# Side-chain changes in a minibinder against a DUF5872 domain-containing protein

The starting design is a 71-residue minibinder with no reliably predicted placement on its target, a DUF5872 domain-containing protein.

Target sequence, possibly a single domain: MVKFKDYPDFKPNLTPKQVLRMGSFGGTYFRNINSGVTGKKHSGKTAIKEYPKDWFKGIDIEKKITSQTYDKNVNTYKVKCGSSLEDWESKDWIKKQDPYGWFQWYCRFYMGRRTKDDQRQIDRWSKIAGPKGRFRRNLMNKVIKSGKSYNDKSVSPVIRQVLQHWGYKLTKSHLDSYKKSR

Starting design: MTEEEVLLRFVLKVDELAKKRGGKGFQSPEQIEKAIKSLRKQGYVEGMFLLSEKDKEEFYEEFYEEYLKSL

Predicted starting complex, target first:
């Protein structure tokens, strides 16, 4: 579990390093982008320089991190999910401080950055992947109905991949607690 | 596509599911507006942009059942 003393209700259980190395975003998260919110071109190779090198040591950065082409086979669950950056920008969910989106914010927050945008980003996480988040609850409900193990990849792989991008992986403990409380 | 368009498409898909299961769906503009407000409050809009149209179907049944309980 990842813990933040100043934001105790923000409880991802995957670090940014883990999310990146497990196989996420079809390998494209830190691709080169033309940001509609900053009006600038951003290089993925430059964007990753602000993070510890050990996050990237021993992996194929061009395939798993800065790829310009989405490859679902990079993903842990071998499925495609997500939407275009342009869609996110059109919904005003992308702010100038983090032109790559929520996961870029999470990387910077994990490294100690604190800004006025933090509560908004944590609220977004809470609604999706938090303890009462819609995607976490949906996954738990599907696992219970299926009668399969909490970690069986055949149960809701798209939802699992989404949750992973938000720093969450379902645990047996969380599922057992949910069963008792429902 | 605007946020409002996304919310409306979701509500129409929930309505379609309800009728497919033998229910009446949403019976008034007021019910539709209440459903849209619930979707916005629960963060469904942002979540729906994480999924393909096919994958969104996993959430329609869950939302409809929760909405019925709120009536």

All structures and binding effects described here are computed, not measured. Each variant is compared with the working design, the best so far, which stays as it is unless changes are explicitly kept. Residues cited with numbers up to 71 are the binder's, and those with higher numbers are the target's.

## F49M and L50Q

Together, F49M and L50Q in helix 3 are predicted to improve binding, and both are kept. The binder now takes a defined position, with M49 against target S83, D87, W88, K91 and W93. Q50 packs against W88 and V162, hydrogen-bonds to W166 and forms a backbone hydrogen bond with G82. Flexible methionine may fit better than a rigid ring, and glutamine offers an amide that leucine lacks, but their contributions cannot be separated.

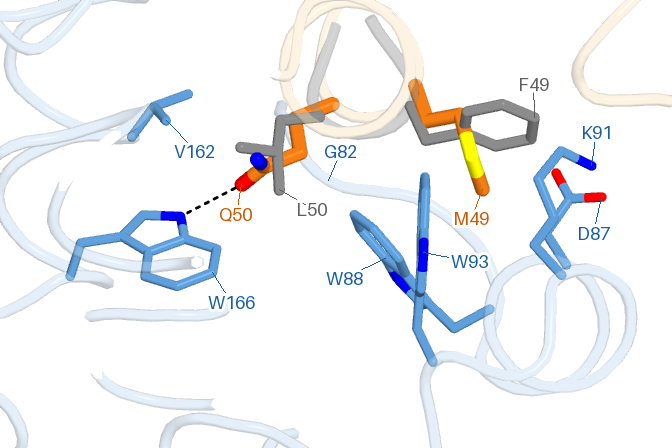
F49M and L50Q beside target G82, W88, W93 and W166, with old side chains gray, new ones orange and target residues blue. Each close-up shows one of several predicted models, with close polar atoms joined by dashes; the text follows the consensus of the predictions, so the two can differ.

## E46D and F59L

Predicted affinity is lower with E46D and F59L. In the working design, E46 lies against target W88, W93 and W166 and forms a salt bridge with R124, while F59 in helix 4 contacts R134, F135, N138 and I159. The variant cannot be placed reliably, perhaps because the smaller side chains fall short of these partners.

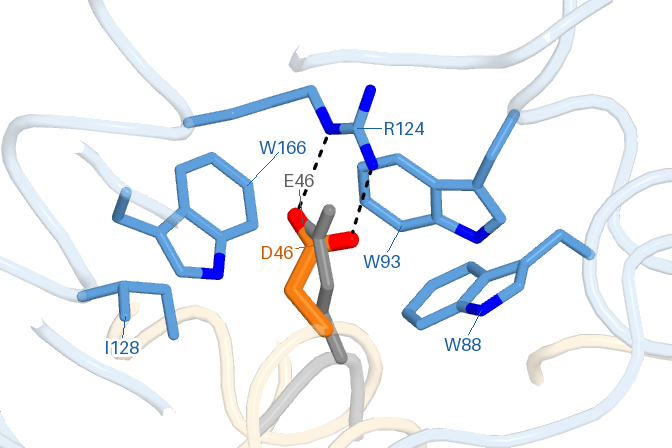
E46D with target W88, W93, R124 and W166.

## L51W and F59L

The variant combining L51W with F59L is predicted to bind far worse. Its placement is uncertain, whereas L51, in the loop after helix 3, and F59 both rest on target F135 in the working design. The steeper decline than with E46D and F59L suggests that tryptophan is too bulky here.

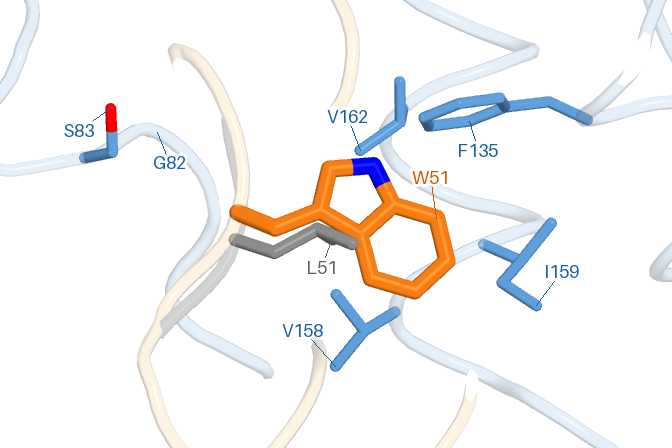
L51W among target F135, V158, I159 and V162.

## E58W and F59I

Pairing E58W with F59I is expected to reduce affinity, and no dependable binding position emerges. The changes remove an acid beside target K142 and an aromatic ring beside F135, and either loss could matter.

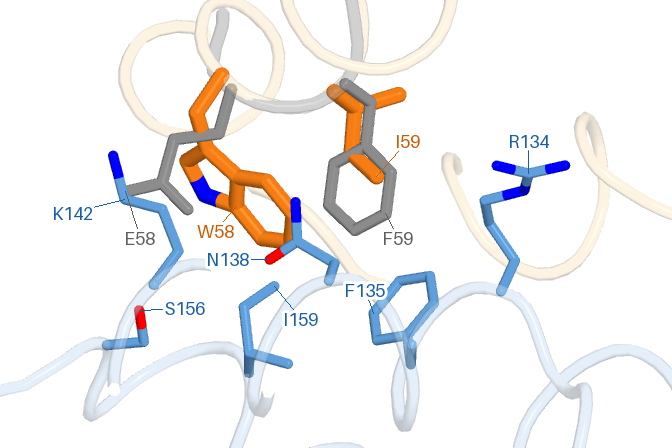
E58W and F59I laid onto the earlier design's pose, near target F135, N138 and K142.

## Q42E and D55E

Q42E and D55E are jointly predicted to be damaging, leaving the binder's position unresolved. In the working design, Q42 in helix 2 hydrogen-bonds to target R134, and D55 in helix 4 contacts V158. Glutamate would ordinarily suit an arginine partner, so the contacts offer no clear explanation.

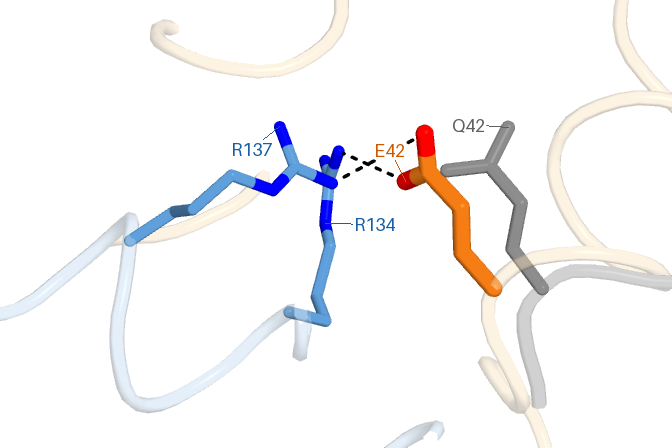
Q42E beside target R134 and R137.

## Q27K and G47Q

With Q27K and G47Q, predicted affinity is higher, and both are carried forward. G47 only grazes target I128 and F135, whereas Q47 packs against them and hydrogen-bonds to R134 and the K127 backbone. Elsewhere, Y44 loses its hydrogen bond to R134 and E58 its packing against K142. Loop position 27 makes no lasting target contact in either form, so Q47 is the likelier contributor, though it is not tested alone.

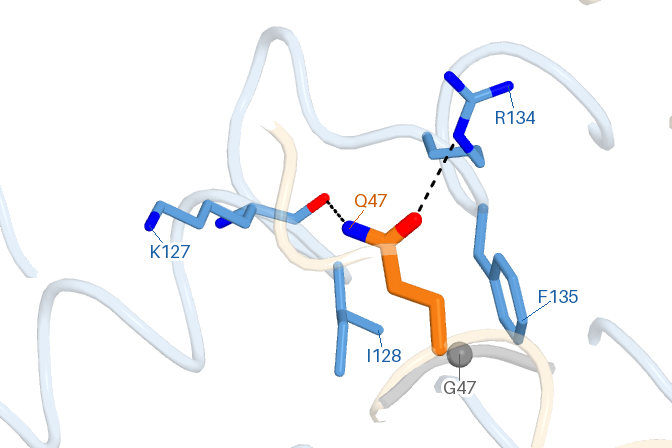
G47Q with target K127, I128, R134 and F135.

## E58D

E58D is predicted to be tolerated, with affinity essentially unchanged, and is not adopted. The shorter acid keeps the salt bridge to target K142 and adds packing there, while binder E66 loses its salt bridge to R134. These effects may cancel.

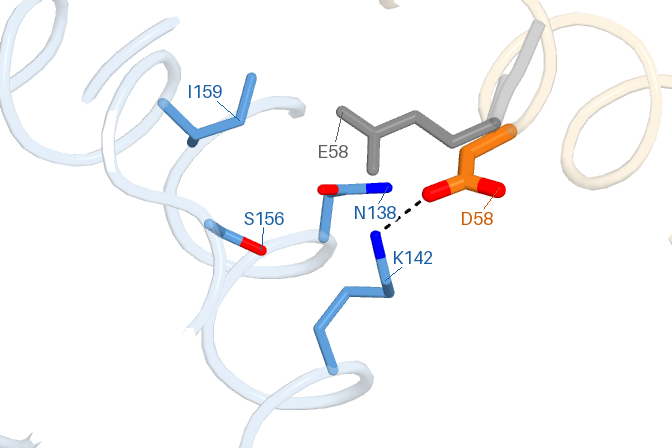
E58D near target N138 and K142.

## Q50G and D55I

Introducing Q50G and D55I is predicted to impair binding. Glycine gives up the hydrogen bonds to target G82 and W166 and the packing against W88 and V162, and Q47 loses its bond to R134. I55 contacts V158 as aspartate does, so the emptied position 50 is the more plausible cause.

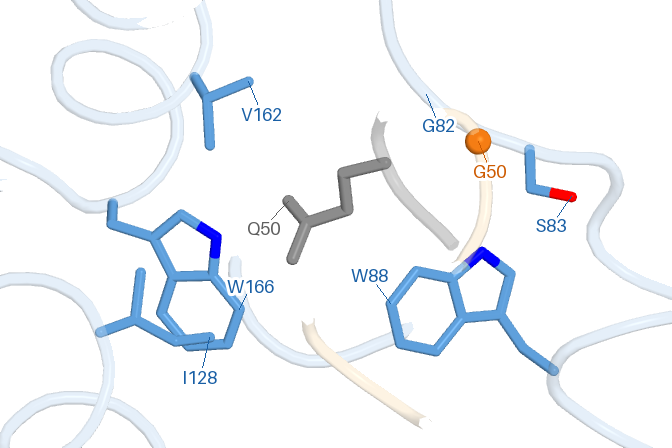
Q50G beside target G82, W88, V162 and W166.

## L51I and E58D

The combination of L51I and E58D is expected to enhance affinity, and both join the working design. I51 retains leucine's contact with target F135 and also reaches V158, while D58 keeps the K142 salt bridge. Because E58D alone is about neutral, the gain probably depends on isoleucine, whose branching may better match this hydrophobic surface.

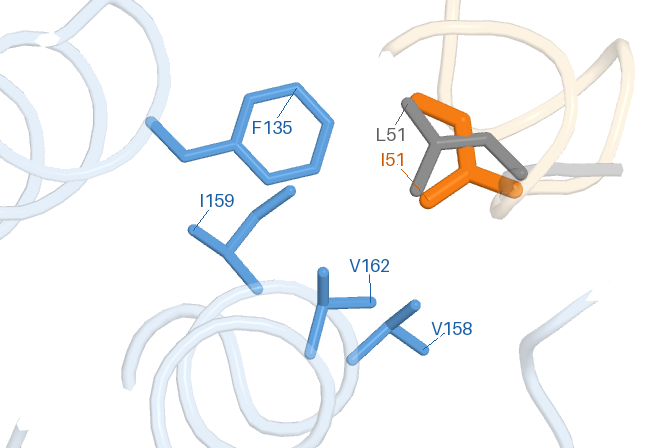
L51I among target F135, V158, I159 and V162.

## M49H and I51W

Predicted affinity is far lower with M49H and I51W, and the binder has no settled placement. Histidine puts a polar ring where methionine lies along target W88 and W93, and tryptophan may crowd the space beside F135 and V158. Both variants containing W51 fare very poorly, although neither isolates it.

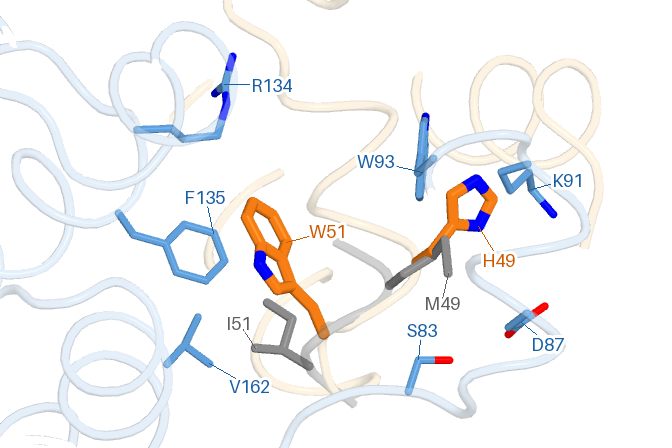
M49H and I51W laid onto the earlier design's pose, with target K91, W93, F135 and V162.

## G43A and M49L

A variant carrying G43A and M49L is predicted to bind worse. Loop position 43 only brushes target K127 either way. L49 keeps W93 but loses S83, D87, W88 and K91, and E46 stops packing against R124. Branched leucine may lack methionine's reach.

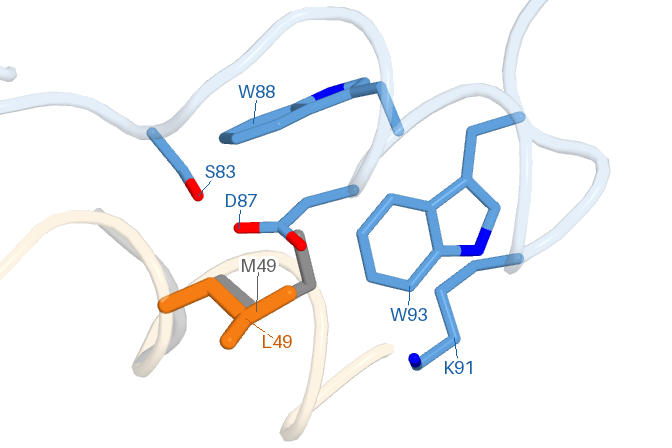
M49L with target S83, D87, W88, K91 and W93.

## Y44L and E62Y

Y44L with E62Y is expected to reduce affinity. In helix 3, leucine scarcely reaches target R134, against which Y44 packs. In helix 4, Y62 gains contact with I159 but lacks glutamate's hydrogen bond to N138. Binder M48, Q50 and I51 also lose some packing, and these losses apparently outweigh new hydrogen bonds from the M49 backbone to S83.

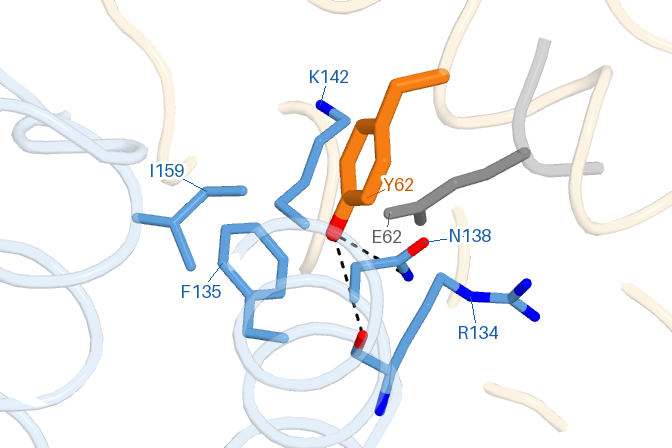
E62Y near target R134, N138 and I159, with the old binder laid onto the new pose.

## V45A

V45A in helix 3 is predicted to be advantageous and is kept. Both side chains contact target W93, but the smaller one may let the binder settle differently. Binder E3 now reaches W93, Y44 regains its hydrogen bond to R134, and E62 trades its N138 contacts for a salt bridge with R134. E46, however, loses its packing against R124.

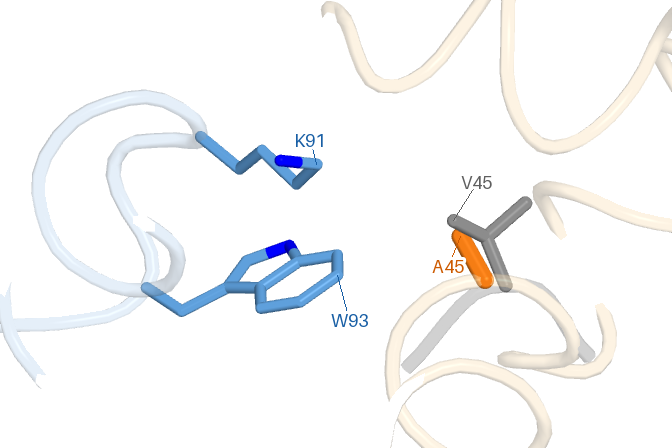
V45A beside target K91 and W93.

## K24P and S52P

The loop changes K24P and S52P are predicted to improve binding, and both are retained. Position 24 still has no steady contact with the target, and P52 only begins to graze V158. E46 regains packing against R124, while M49 loses W88. These contacts explain little, though proline may help by stiffening the loops.

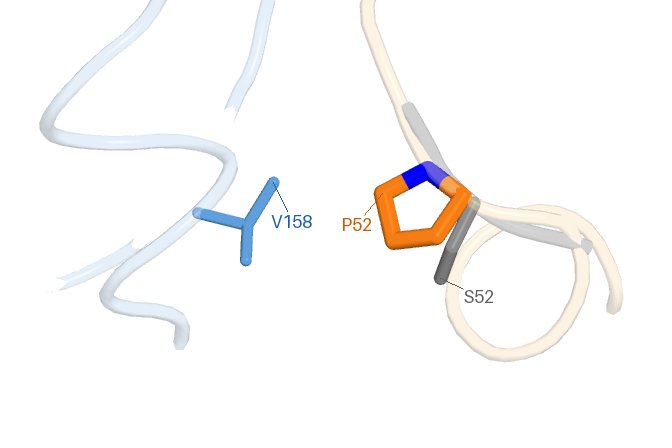
S52P near target V158.

## I51F

I51F alone is predicted to impair binding severely. Phenylalanine keeps target F135 and I159 but exchanges V158 for N138. Despite some gains at E46 and Q47, binder M48 loses F135 and the Q42 backbone loses its hydrogen bond to R134. The ring probably displaces its neighbours, consistent with the tryptophan variants at this position.

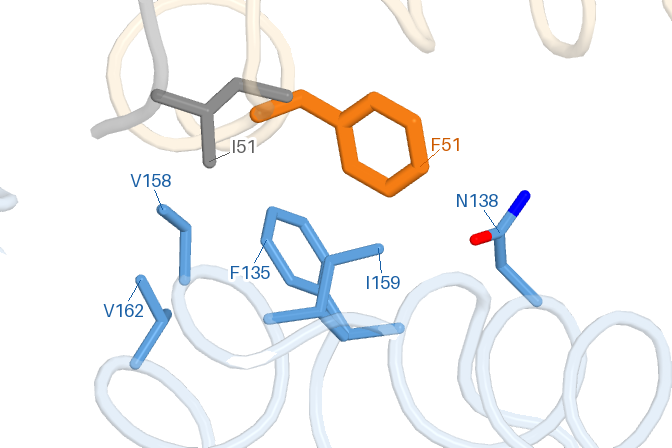
I51F among target F135, N138, V158 and I159.

## The resulting design

The best design carries K24P, Q27K, V45A, G47Q, F49M, L50Q, L51I, S52P and E58D. It is predicted to bind far better than the start, through a confidently modelled interface.

Final design: MTEEEVLLRFVLKVDELAKKRGGPGFKSPEQIEKAIKSLRKQGYAEQMMQIPEKDKEDFYEEFYEEYLKSL

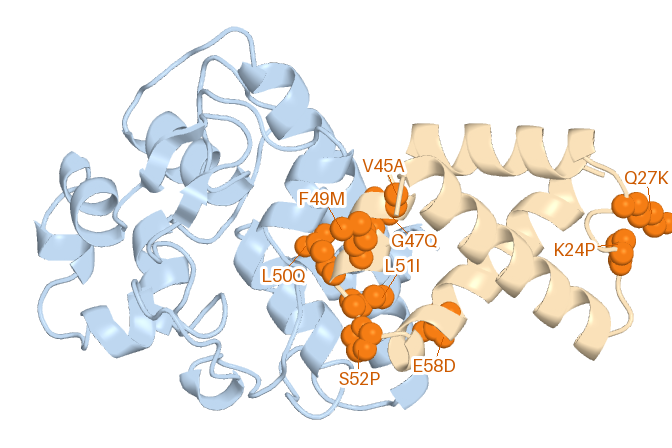
The final complex, with the target pale blue, the binder pale orange and side chains that differ from the start as orange spheres.

## What the target wants from a binder

The predictions favor an interface carried mainly by binder helix 3, the following loop and helix 4. Around target W88, W93 and W166, they favor a small residue at 45, a glutamate at 46 that reaches R124, a flexible methionine at 49 and a hydrogen-bonding glutamine at 50. Around target F135, they favor glutamine at 47, isoleucine at 51 and phenylalanine at 59. Binder Q42, Y44 and E62 supply polar partners for R134, either acid at 58 pairs with K142, and prolines in the loops appear helpful.

The clearest thing to avoid is an aromatic side chain at 51. Shortening 46 or 50, replacing methionine at 49 and removing the ring at 44 or 59 also accompany lower predicted affinity, although that evidence comes only from paired changes.